# A minibinder interface on the Spo0A C-terminal domain

The binder covered a surface of helices and an intervening loop on the C-terminal domain of Ruminococcus sporulation initiation factor Spo0A. Hydrophobic side chains lay there alongside exposed backbone groups and basic residues.

Target sequence: MKQKIEVEIVKTLLNLGIAPNTKGYRYLRDSIFICVTSEEKNLSFNKDIYVRIAKEYNTSEASIERAVRHAIKTGWHRHNDDLAELIFMNTLQSTNDVPTNSVFIYTVAEWTRVNMKEKEENGSSD

Starting minibinder, 63 residues: MTEDERGREGLTDIARVLVENLSLGEEREYIAIVRRNFEQFGIAPEYLDHFLAEYRRLYAAHN

All structures and binding effects were predicted by computation, and none was measured. Each design was made from the reference, meaning the best design up to that point, and compared with it.

## Helix 2 and the flanks of the interface

The first design combined binder mutations Glu26 to His and Phe38 to His, and it underperformed in silico. Glu26 had formed a salt bridge with target Lys11, while Phe38 had rested against target Pro20. The variant could not be placed reliably, so loss of charge pairing or hydrophobic contact was only a possible cause.

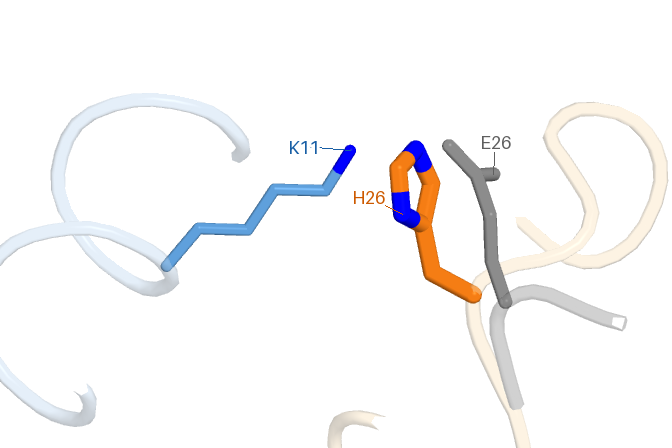
Glu26 to His, overlaid on the earlier pose, with the old side chain gray, the new one orange and target Lys11 blue. These views use one predicted model apiece and draw its polar contacts as dashes; the description keeps to bonds found in a majority of the models.

Predicted binding was also weaker with Gly7 to Glu and Ile33 to Tyr. Gly7 had grazed target Asn21, and Ile33 had lain against target Leu14. No dependable binding geometry emerged, and either larger side chain may have crowded the interface.

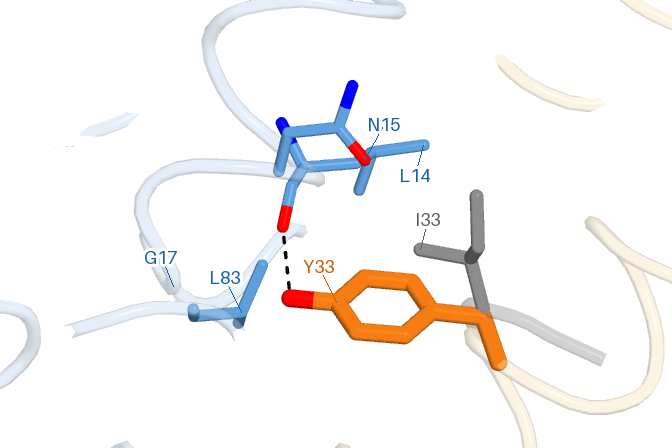
Ile33 to Tyr, with target Leu14, Asn15, Gly17 and Leu83.

Glu3 to Asp with Ile43 to Met left computed binding about the same. The shorter acid kept the salt bridge to target Lys23, and methionine extended the contact with target Asn21 to Ala19 and Pro20. Binder Phe41 meanwhile lost touch with target Gly75. Neither mutation was retained.

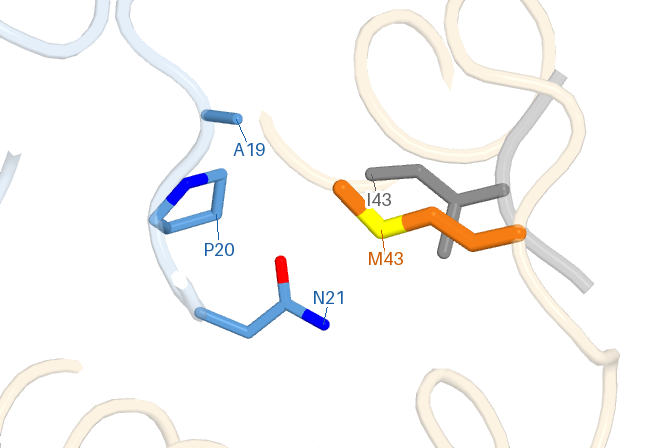
Ile43 to Met, with target Ala19, Pro20 and Asn21.

A design carrying Leu11 to Met and Tyr30 to Ala roughly matched the reference in silico. Met11 touched target Pro20 but no longer Asn21, and alanine gave up the tyrosine's contact with target Lys11 and hydrogen bond to Asn15. The binder shifted, its Glu26 pairing with target Lys4 instead of Lys11, which may have helped offset the losses. The starting design remained the reference.

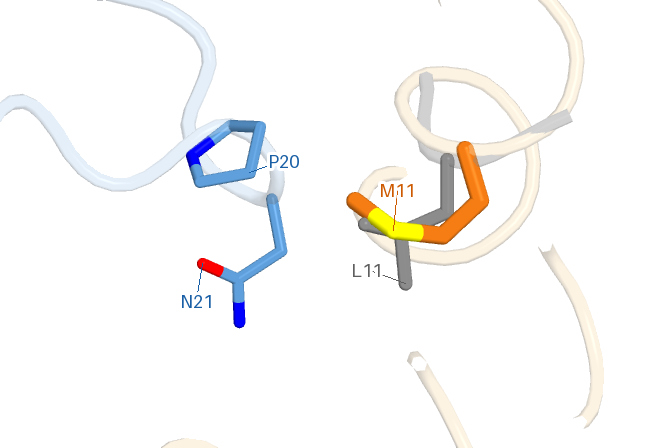
Leu11 to Met, with target Pro20 and Asn21.

## Helix 1 and the surrounding charges

With Arg6 to Met and Ile43 to Ala, the modelled interface improved, and this design became the reference. Arg6 had placed a positive charge near target Lys23, whereas methionine nestled among target Lys23, Arg26, Tyr27 and Tyr57. Ala43 only brushed target Asn21. Binder Glu9 gained a salt bridge to target Arg26 and binder Ile14 reached target Val10 and Leu14, although binder Glu3 lost its salt bridge. Relief of charge repulsion was a plausible explanation, but the mutations were not separated.

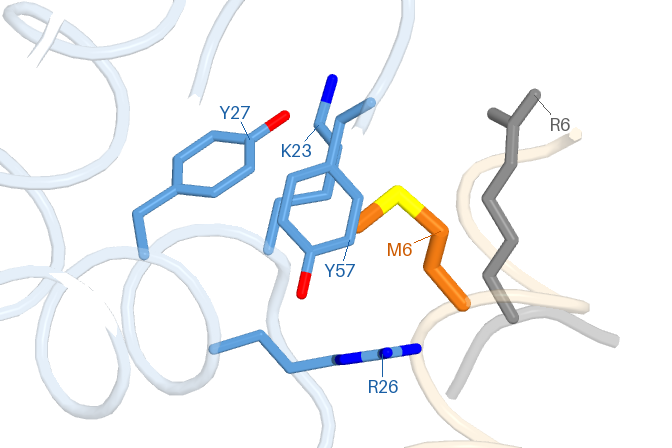
Arg6 to Met, with target Lys23, Arg26, Tyr27 and Tyr57.

Reverting Met6 to Arg while changing Ile14 to Tyr sent computed binding sharply down. Ile14 had fitted against target Val10, Leu14, Pro20 and Tyr25. The variant had no trustworthy pose, but renewed repulsion and an oversized ring in this hydrophobic patch could both have contributed.

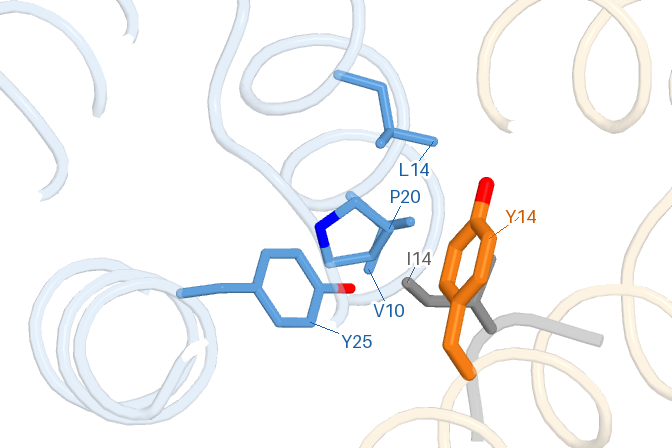
Ile14 to Tyr, with target Val10, Leu14, Pro20 and Tyr25.

Ile14 to Tyr, this time with Asn21 to Met, was expected to reduce affinity greatly. Binder Asn21 had hydrogen-bonded to target Gln3 and touched Val7, and again the new complex could not be modelled with confidence. The tyrosine common to both designs suggested a size limit at position 14, although it was never tested alone.

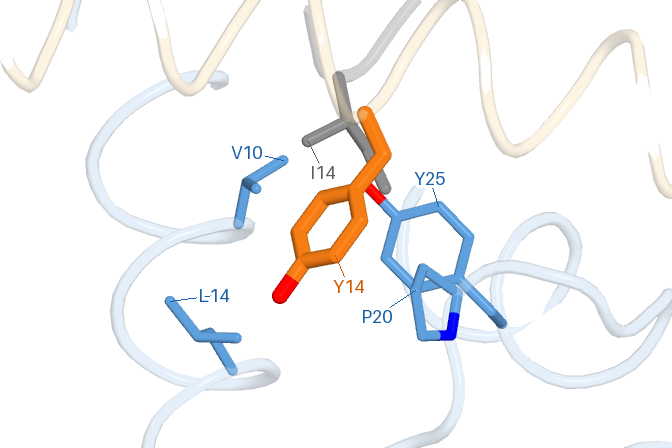
Ile14 to Tyr in this design, beside target Val10, Leu14, Pro20 and Tyr25.

Arg16 to Lys with Glu26 to Gln made little difference to predicted binding and was not carried forward. The respective salt bridges to target Glu6 and Lys11 both disappeared. These pairs apparently contributed little, as is common when water competes for charged groups.

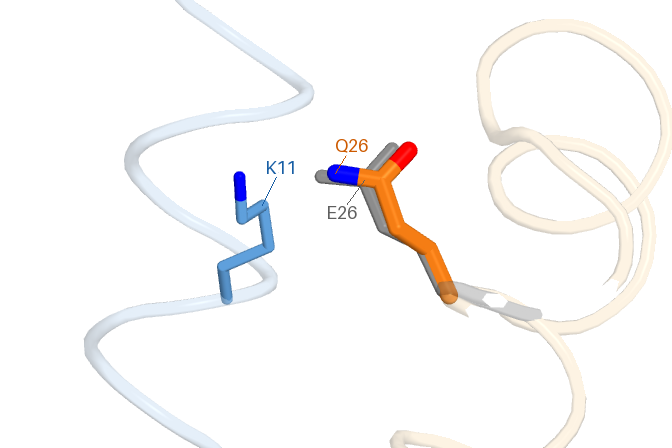
Glu26 to Gln, with target Lys11.

Gly10 to Asn alone made predicted binding much stronger and gave the next reference. Glycine had made only glancing contact with target Pro20 and Arg26. Asparagine hydrogen-bonded to the backbone of target Pro20 and Thr22, lay against Tyr25 and Arg26, and also hydrogen-bonded to Arg26. Its amide, both a donor and an acceptor, probably filled a gap while satisfying the loop's polar groups. This evidently outweighed contacts lost by binder Met6, Leu11 and Val17.

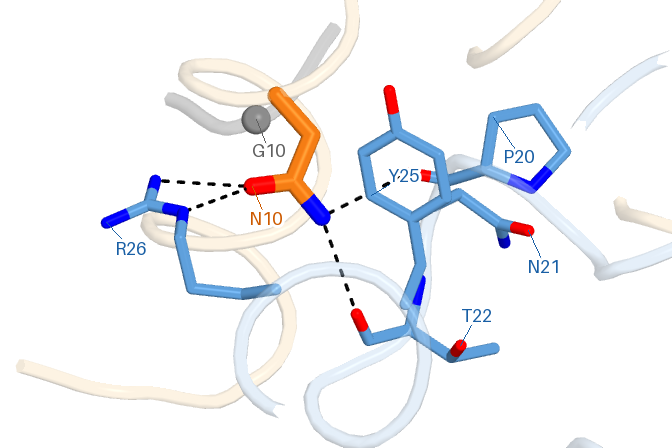
Gly10 to Asn, with target Pro20, Asn21, Thr22, Tyr25 and Arg26.

After Glu3 to Gln, the modelled interface was about as good as before, and the reference stood. Both side chains leaned on target Lys23. The salt bridge there had already gone, which may explain why the charge was dispensable.

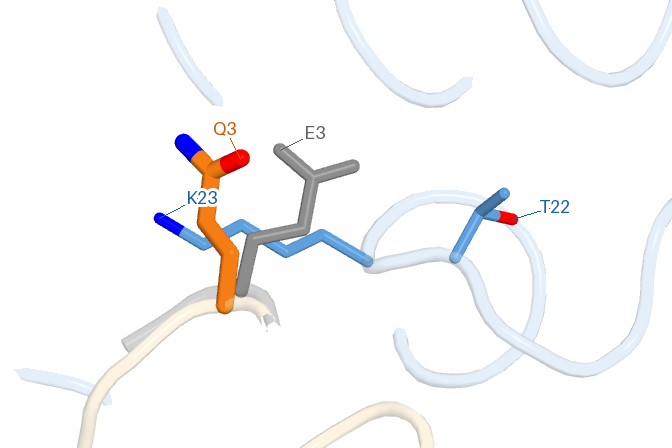
Glu3 to Gln, with target Thr22 and Lys23.

Changing binder Asn21 to Tyr was expected to leave affinity essentially unchanged. Tyrosine reproduced the hydrogen bond to target Gln3 and the contacts with Gln3 and Val7. The larger ring found no new partner, and asparagine was kept.

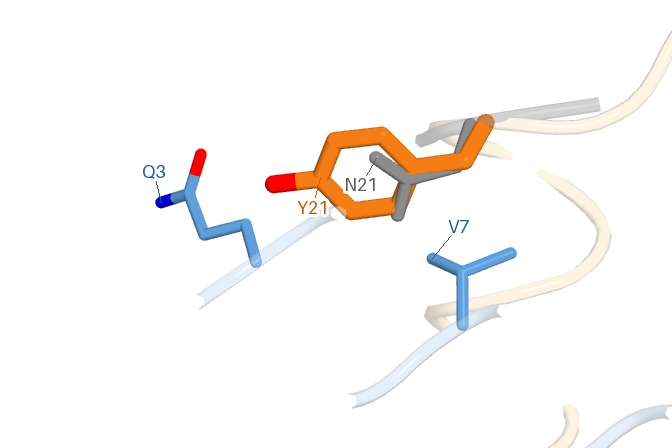
Binder Asn21 to Tyr, with target Gln3 and Val7.

The Gly7 to Asn design underperformed in silico by a wide margin. Asparagine pressed against target Asn21, which glycine had scarcely reached, while binder Asn21 and Phe41 lost packing with target Gln3 and Arg78, respectively. A side chain here may have disturbed the seating of the binder, consistent with the earlier design containing Glu7.

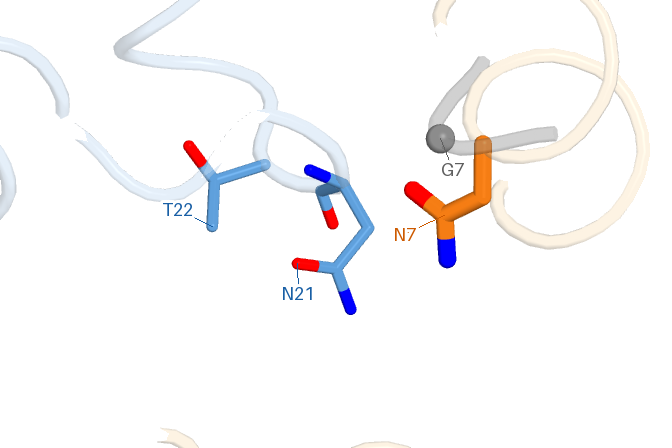
Gly7 to Asn, with target Asn21 and Thr22.

## The aromatic positions of helix 2

When Asp13 to Glu was paired with Tyr30 to Phe, the modelled interface deteriorated. The longer acid lost the salt bridge to target Arg29. Phenylalanine touched target Lys11 and Leu14 but lacked the hydroxyl needed for the hydrogen bond to Asn15. Either polar loss could have been responsible.

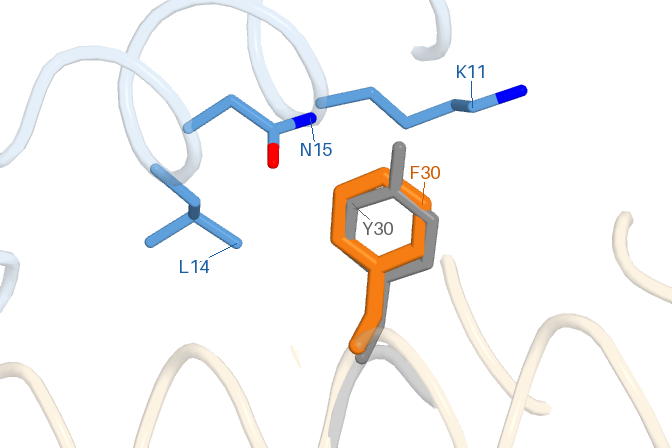
Tyr30 to Phe, with target Lys11, Leu14 and Asn15.

Computed binding went down steeply with Tyr30 to Val alone. Valine still met target Lys11 but lost the bond to Asn15, and contacts rearranged elsewhere, with binder Ile14 leaving target Leu14. Tyrosine's reach and hydroxyl seemed to matter in this pose. They were not universally required, since the earlier Ala30 design had held level with another mutation and a shifted pose.

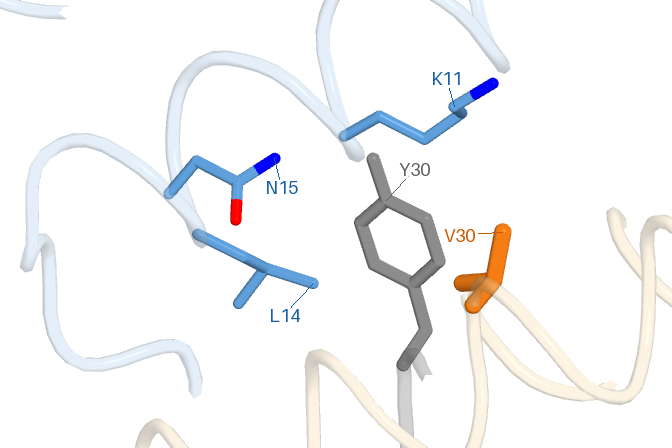
Tyr30 to Val, with target Lys11, Leu14 and Asn15.

Phe41 to Gly outperformed the reference in silico and replaced it. The ring had contacted target Ala19 and Arg78, whereas glycine only skimmed Arg78. The contacts did not explain the gain, particularly as glycine usually destabilizes helices.

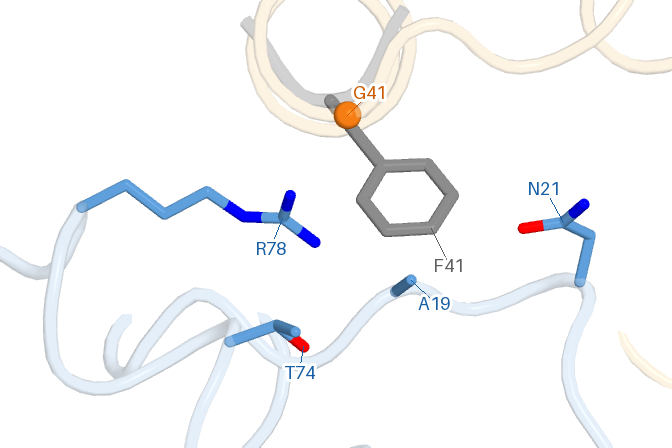
Phe41 to Gly, with target Ala19, Asn21, Thr74 and Arg78.

Together, Glu27 to Gln and Phe38 to Leu were expected to enhance affinity, and both were retained. Position 27 had no persistent target contact in either form, and leucine preserved the ring's contacts with target Pro20 and Asn21. Binder Asn37 gained packing and a backbone hydrogen bond at target Ile18, and binder Leu22 reached target Lys11. The smaller leucine may have let helix 2 settle closer, although neither mutation was isolated.

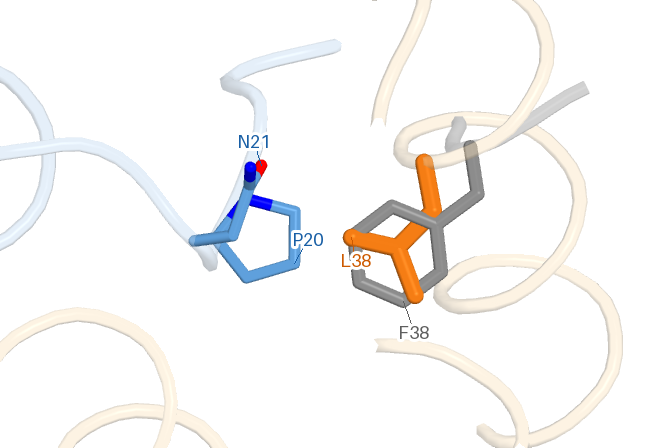
Phe38 to Leu, with target Pro20 and Asn21.

## The interface as a whole

This last design was the best overall, with a confidently modelled interface and much stronger predicted binding than the start. It carried Arg6 to Met, Gly10 to Asn, Glu27 to Gln, Phe38 to Leu, Phe41 to Gly and Ile43 to Ala.

Final sequence: MTEDEMGRENLTDIARVLVENLSLGEQREYIAIVRRNLEQGGAAPEYLDHFLAEYRRLYAAHN

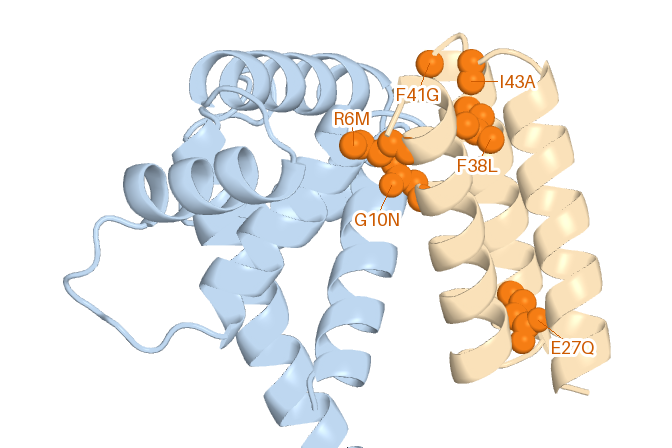
The final complex, with the target pale blue, the binder pale orange and side chains that differ from the start as orange spheres.

The predictions most clearly favored a compact amide at binder position 10, hydrogen-bonded to the backbone of target Pro20 and Thr22. Around it, they favored an uncharged, flexible side chain at position 6 beside target Lys23 and Arg26, and aliphatic residues at 14, 33 and 38 over target Leu14 and Pro20, though that evidence came from paired mutations. Tyrosine at 30, reaching target Asn15, suited this pose, and aspartate at 13 may have helped by pairing with target Arg29.

Binder positions 3, 16 and 21 tolerated some change, position 26 accepted glutamine, and neither 41 nor 43 needed bulk. The predictions argued against replacing Gly7 with a larger polar residue or Tyr30 with valine and, less directly, against a positive charge at 6 or a bulky ring at 14.